Q: How does a small helical binder grip a surface where exposed hydrophobic side chains lie among charged groups and strand backbone that can take hydrogen bonds? That is the problem posed by this site on a DUF6916 family protein from Roseateles.

The target sequence is: MEPSYPQHQTFAPLLGERFELQYAGGETLSAELIEARPLGKAWLEGGRAPFSLLFKGPSAPALPQQIFRLAHPALQALDVFLVPVEAHADGVRYEAVFN

The starting minibinder is: SNLTPAQQAALDRFQEMARKFAEEVIAVARNGEPIEPLVEKYEKLFSEAAKKDPDFAKLYEEAGGQVFAAYMHMYDKLQ

A: Every structure and outcome here is computed, and none is measured. In the starting model, the binder meets the target with helices 1 and 3. Its A18, V67, A70 and Y71 gather around the target's F81, while its F14 and A63 rest on the target's I67. Binder Q15 and Q66 hydrogen-bond to strand backbone, and binder K77 pairs with the target's E95.

Q: What happens with V67Y, in the binder's helix 3?

A: Computed binding goes down sharply. The binder's valine sits against the target's F81, but with tyrosine there is no reliable bound arrangement from which to read contacts. The large, hydroxyl-bearing ring may not fit there. The starting design remains the current lead.

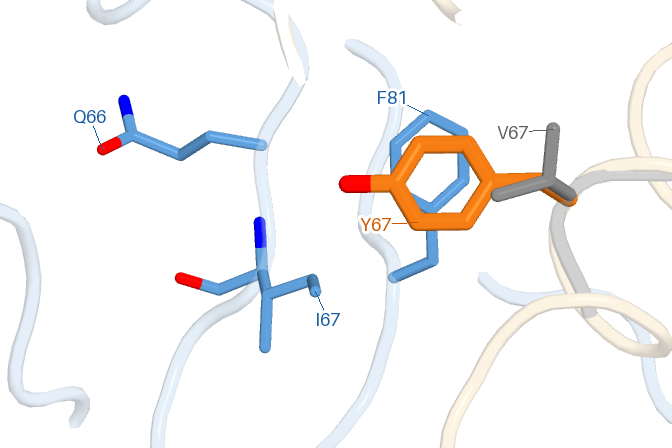
V67Y, overlaid on the earlier design's pose, with the old side chain in gray, the new one in orange and target residues Q66, I67 and F81 in blue. Throughout, dashed lines are the polar contacts of just the one model drawn; the text follows the consensus of the predictions, so the two can differ.

Q: And F14I, in helix 1?

A: This is predicted to destabilize the complex greatly, so F14 stays. Its ring lies against the target's I67, whereas the isoleucine variant cannot be placed with confidence. Isoleucine is also hydrophobic, which suggests that the ring's reach or flat shape matters.

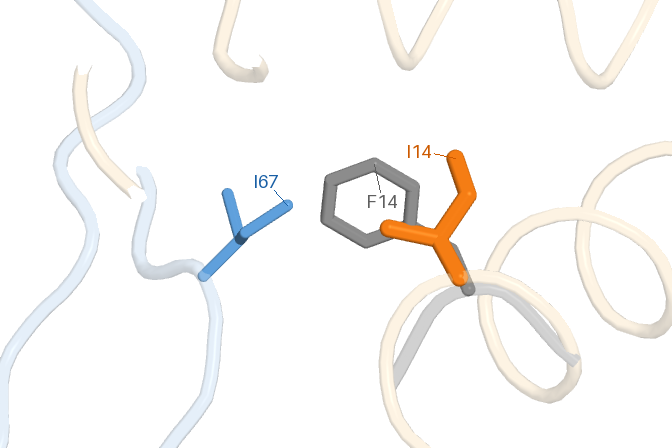
F14I beside the target's I67.

Q: What does A22R do, further along that helix?

A: The modelled interface improves. Alanine only grazes the target's Q65, while arginine is long enough to hydrogen-bond to it, a plausible source of the gain. Elsewhere, binder A69 trades the target's W43 for F98 and N99, and binder M72 settles against W43. A22R joins the current lead.

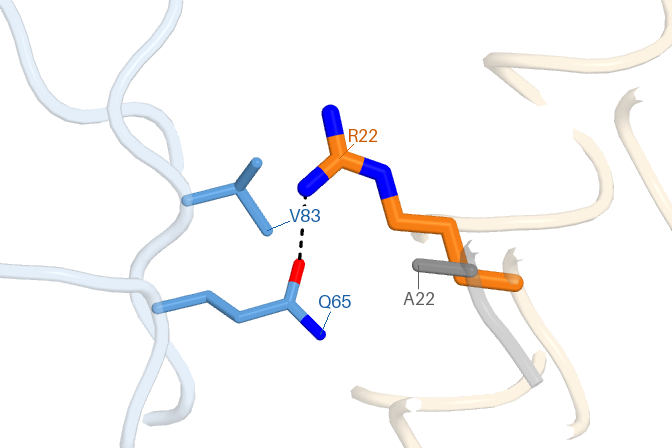
A22R with target residues Q65 and V83.

Q: How does M72L fare, in helix 3?

A: Computed binding is about the same. Leucine leans on the target's W43 just as methionine does, so either hydrophobic side chain seems to suit that ring. The current lead keeps M72.

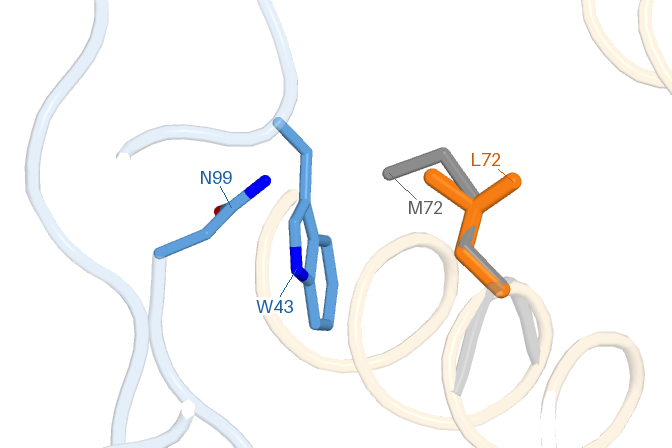
M72L with the target's W43 and N99.

Q: What about V67I, which adds a single carbon?

A: It is expected to hurt badly, and valine stays. Isoleucine still touches the target's F81, but binder Q15 loses its contact with target Q66 and its hydrogen bond to the backbone of target I67. Binder A69 also leaves the target's F98. In this design, the added bulk may shift how the helices sit.

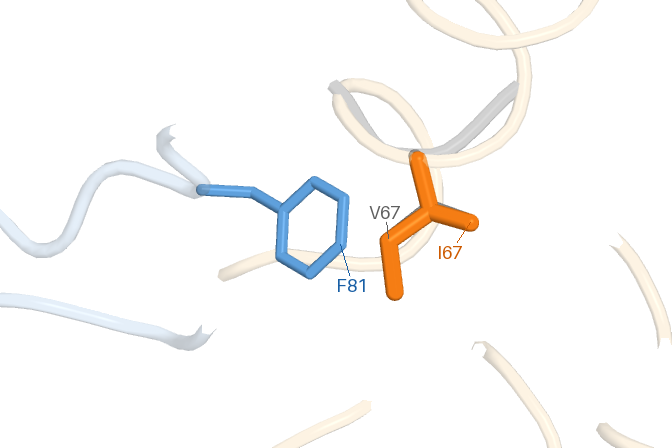
V67I next to the target's F81.

Q: And V67F at the same position?

A: The modelled interface deteriorates, so the replacement is dropped. Like valine, phenylalanine meets the target's F81, but the contacts of helix 1 rearrange. Binder F14 moves from target I67 to F81, and binder Q15 lets go of target Q66 and I67. New contacts, from binder A18 to target Q65 and from binder R22 to the backbone of target P84, apparently do not compensate.

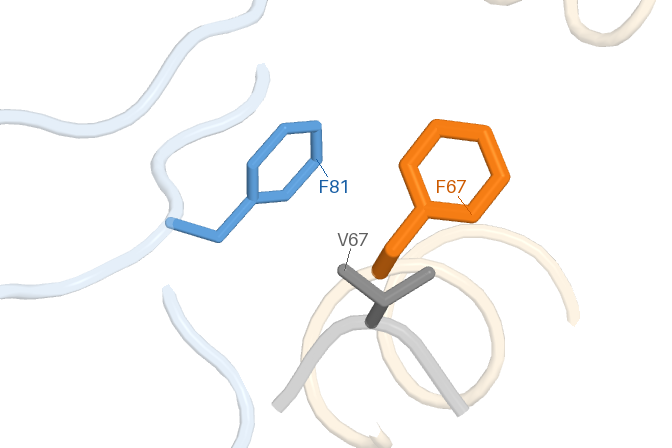
V67F and the target's F81.

Q: What comes of K77R, in helix 3?

A: There is no appreciable change in predicted binding. Arginine keeps lysine's salt bridge to the target's E95, although binder H73 loses touch with the target's W43. Either positive group appears to serve, and K77 is retained.

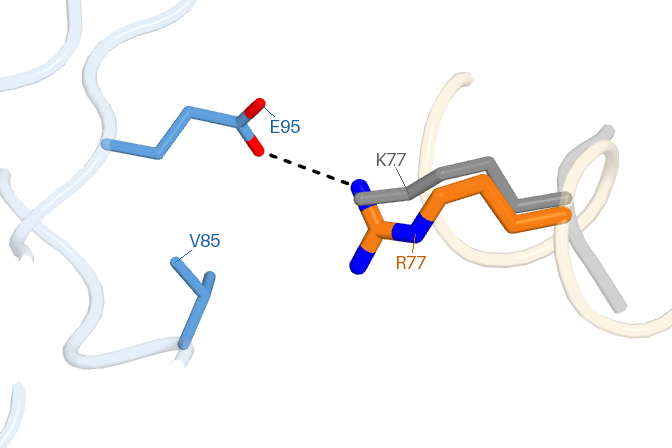
K77R with target residues V85 and E95.

Q: What is the result of E62K, a charge reversal in helix 3?

A: Computed binding goes up. The binder's glutamate lies against the target's D79, putting negative charges side by side, and lysine turns that contact into a salt bridge. This probably outweighs the lysine's closeness to the target's positive R69 and the loss of binder A69's contacts with target F98 and N99. The current lead now carries A22R and E62K.

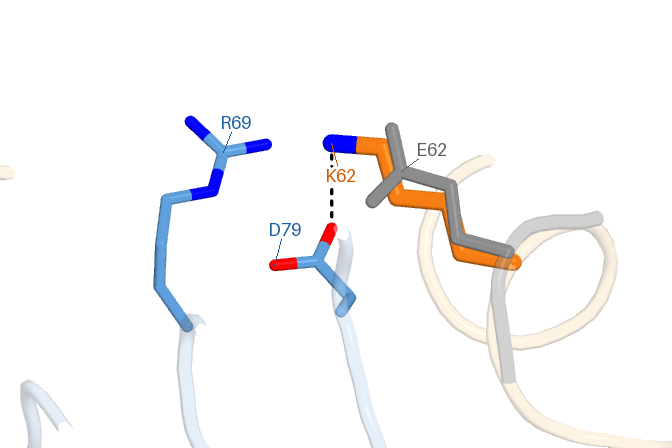
E62K with the target's R69 and D79.

Q: How about Y71F, in the same helix?

A: This step is predicted to stabilize the complex. Tyrosine lies against the target's Q65 and F81 and hydrogen-bonds to Q65; phenylalanine keeps the packing and gives up the bond. The contacts alone do not explain the gain, though the hydroxyl may cost more to remove from water than its bond repays. Y71F is carried forward with A22R and E62K.

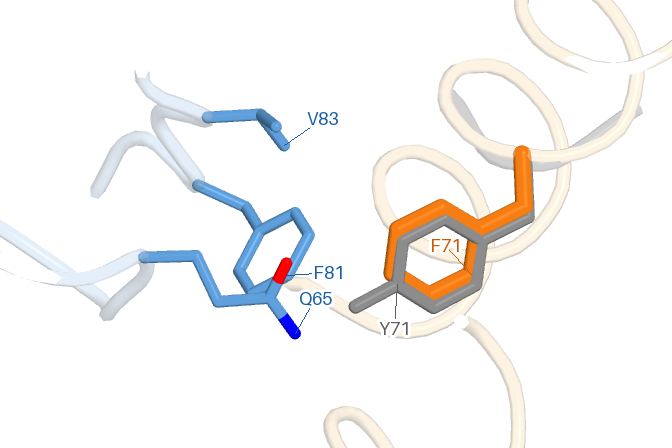
Y71F with target residues Q65, F81 and V83.

Q: What follows from K62Y?

A: Computed binding goes down, and lysine stays. Tyrosine touches the target's I67 and D79 and hydrogen-bonds to D79, but the salt bridge is gone. Further along the helix, binder A69 gains contact with the target's W43, while binder D76 parts from target K41 and W43. A neutral donor seems a poorer partner for this aspartate than a positive charge.

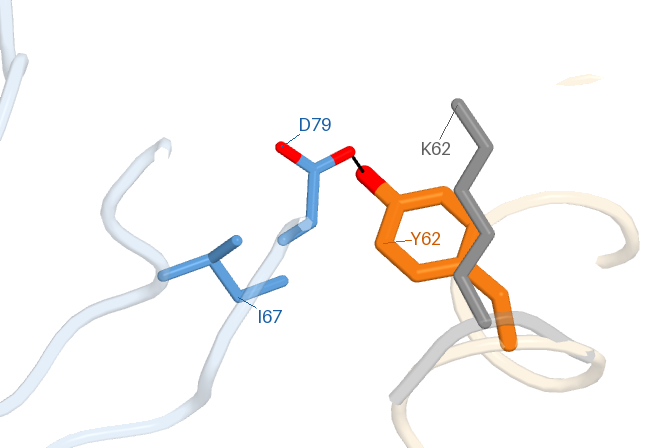
K62Y beside the target's I67 and D79.

Q: And A70L, also in helix 3?

A: That replacement is expected to hurt. Alanine nestles against the target's F81 and V97, whereas leucine leaves F81 and meets V83, A96 and V97. Binder Q66, F71 and D76 lose their packing against target F81, Q65 and K41, respectively. The larger side chain probably props the helix away from the surface. The current lead keeps A70.

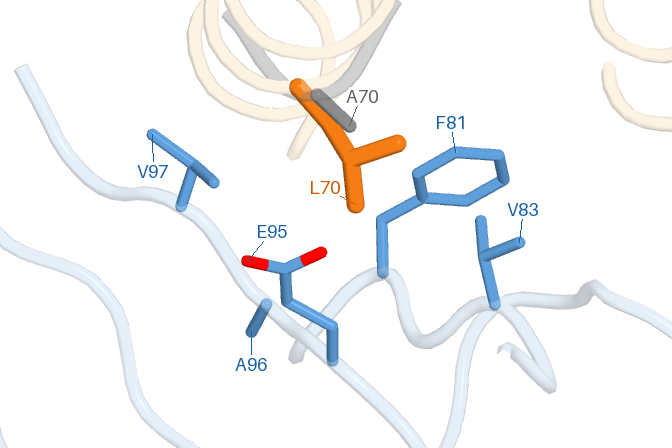
A70L among target residues F81, V83, E95, A96 and V97.

Q: What does F71H do?

A: The modelled interface deteriorates severely, so F71 remains. Histidine keeps phenylalanine's contact with the target's F81 but not with Q65, and binder D76 loses its salt bridge to target K41. Taken with the tyrosine result, this suggests that the spot prefers a ring with no polar atoms.

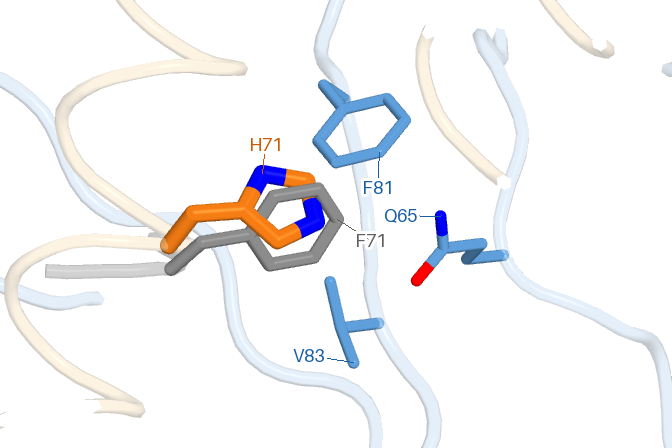
F71H with the target's Q65, F81 and V83.

Q: Back in helix 1, how does R22K fare?

A: Predicted binding holds about level. Lysine hydrogen-bonds to the target's Q65 as arginine does, and binder A69 picks up the target's W43. A long, positively charged donor of either kind seems sufficient. R22 stays in the current lead.

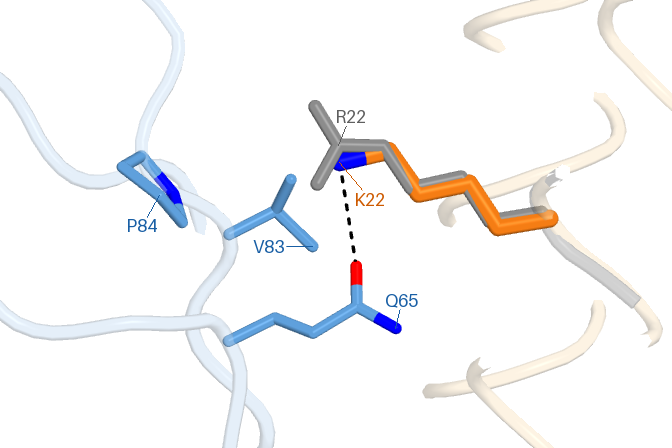
R22K with target residues Q65, V83 and P84.

Q: What about F68M, in helix 3?

A: It is expected neither to help nor to hurt. Phenylalanine only brushes the target's L44, and the flexible methionine makes fuller contact with it. That extra packing against a loop apparently adds little, and F68 is kept.

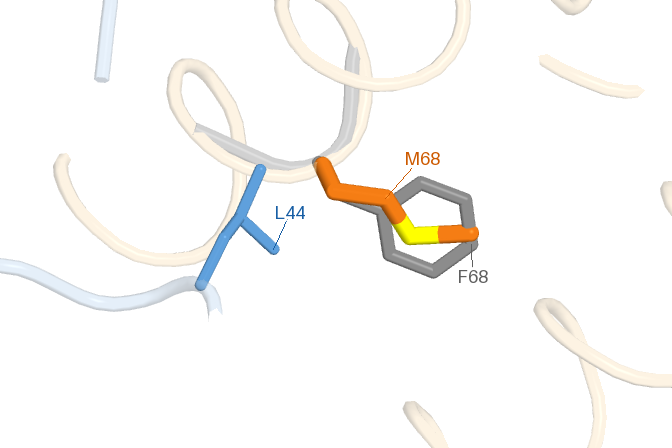
F68M beside the target's L44.

Q: What is the effect of H73Q, in the same helix?

A: It is predicted to destabilize the complex. Histidine spans the target's L39, W43 and V97, while glutamine holds only V97. Binder A70 also loses V97, and binder D76 loses its packing against target K41 and its hydrogen bond to W43. The flat ring likely fills the space between loop and strand better than a flexible amide, and H73 stays.

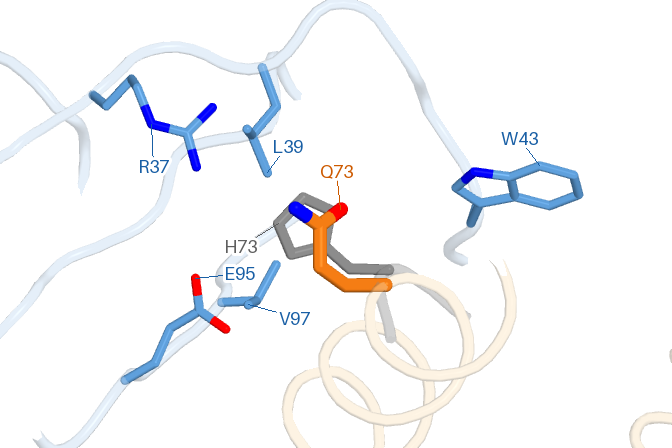
H73Q with target residues R37, L39, W43, E95 and V97.

Q: What does V67I do now that the current lead includes E62K and Y71F?

A: Computed binding scarcely moves, in contrast to the earlier steep drop. Isoleucine again takes over valine's contact with the target's F81. Binder A18 and A70 lose that ring and binder Q15 loses its backbone hydrogen bond, while binder R22 gains one to the backbone of target P84. The contacts do not clearly explain the different outcome; perhaps the intervening replacements make the interface more tolerant. Valine is retained.

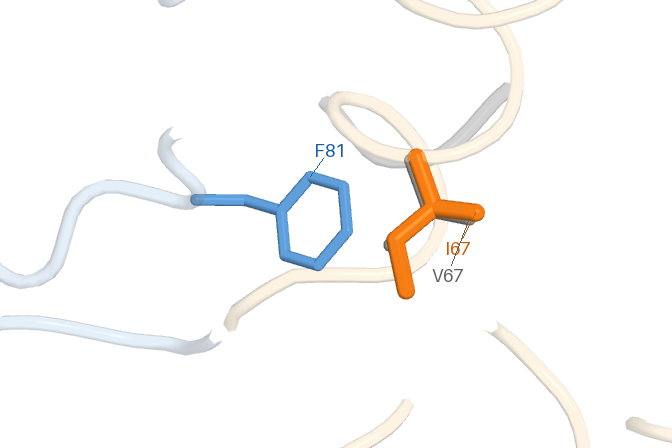
V67I with the target's F81.

Q: How does A63F turn out, in helix 3?

A: The modelled interface is about as good as before. Alanine touches the target's I67, and phenylalanine reaches D79 as well, while binder R22 gains a bond to the backbone of target P84. However, binder Q66 loses its bond to the backbone of target D79 and its contact with V80. Gains and losses may cancel, and A63 stays.

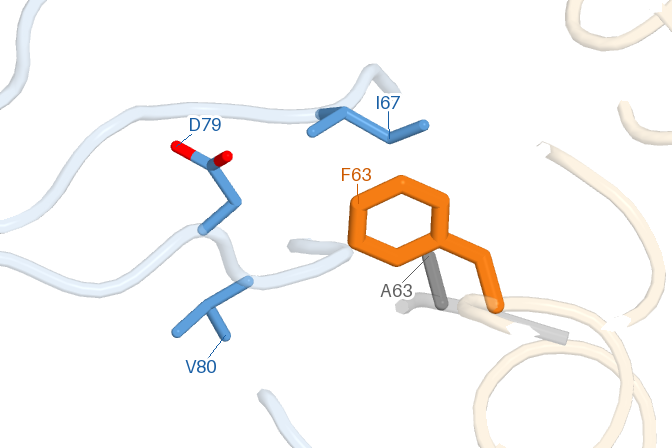
A63F with target residues I67, D79 and V80.

Q: And Q66R, in the binder's helix 3?

A: Computed binding goes down steeply. Glutamine hydrogen-bonds to the backbone of the target's D79 and F81 and lies against V80, F81 and F98. Arginine retains only the D79 bond and the F98 contact, and binder Q15 and D76 lose hydrogen bonds too. An amide both donates and accepts, whereas arginine's side chain only donates, which probably makes it a poor match for strand backbone. The binder keeps Q66.

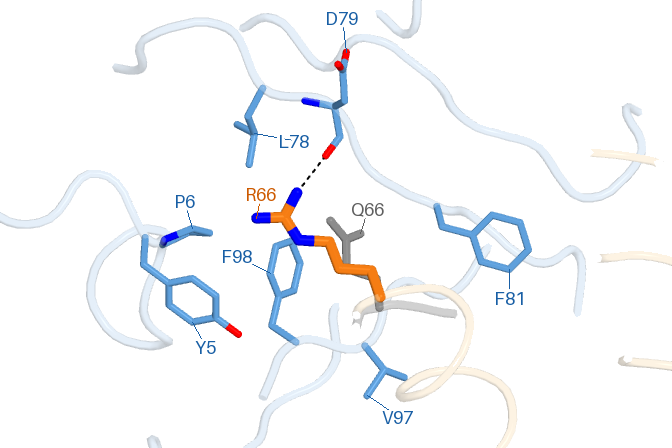
Q66R among the target's Y5, P6, L78, D79, F81, V97 and F98.

Q: What happens with D76A, near the end of helix 3?

A: Predicted binding is essentially unchanged. Aspartate forms a salt bridge with the target's K41 and a hydrogen bond with W43; alanine has no lasting contact, although binder A69 gains the target's N99. Those polar bonds may be worth little more than the bonds to water they replace, so their loss in other steps is unlikely to explain those drops alone. D76 stays.

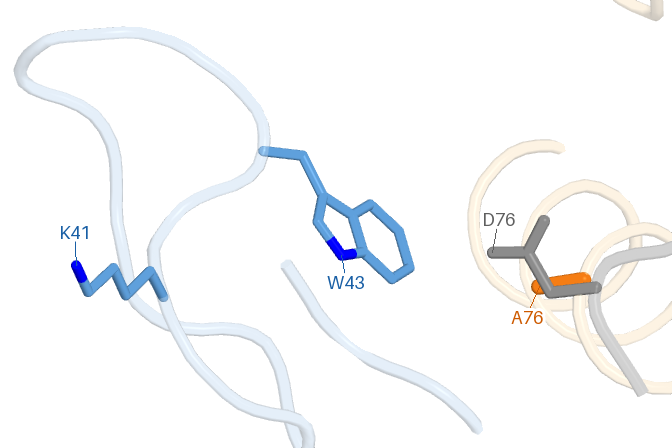
D76A with target residues K41 and W43.

Q: Which design comes out best overall?

A: The one carrying A22R, E62K and Y71F, whose computed binding is far above that of the start and whose interface is predicted with confidence.

Its sequence is: SNLTPAQQAALDRFQEMARKFREEVIAVARNGEPIEPLVEKYEKLFSEAAKKDPDFAKLYEKAGGQVFAAFMHMYDKLQ

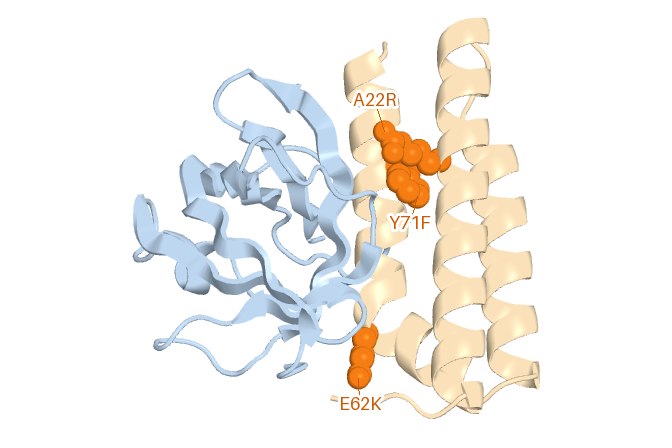
The whole final complex, with the target in pale blue, the binder in pale orange and the side chains that differ from the start as orange spheres.

Q: What does this target want from a binder?

A: The predictions favor a closely fitted nonpolar patch over the target's F81 and I67, with phenylalanine at binder positions 14 and 71, valine at 67 and a small alanine at 70. Beside that patch, they favor binder Q66 to pair with strand backbone and binder H73 to lie across the target's L39, W43 and V97.

Around the edge, they favor a long donor at binder position 22 for the target's Q65 and a positive charge at 62 for the target's D79. Lysine and arginine do equally well at binder position 77, and the replacements tried at 63, 68, 72 and 76 make little difference.

In the binder, the predictions argue against a negative charge at 62, a polar ring at 71, arginine at 66, and trading away the rings at 14 and 73. They also disfavor added bulk at 70 or 67, where even isoleucine at 67 is tolerated in only one of the designs that receive it.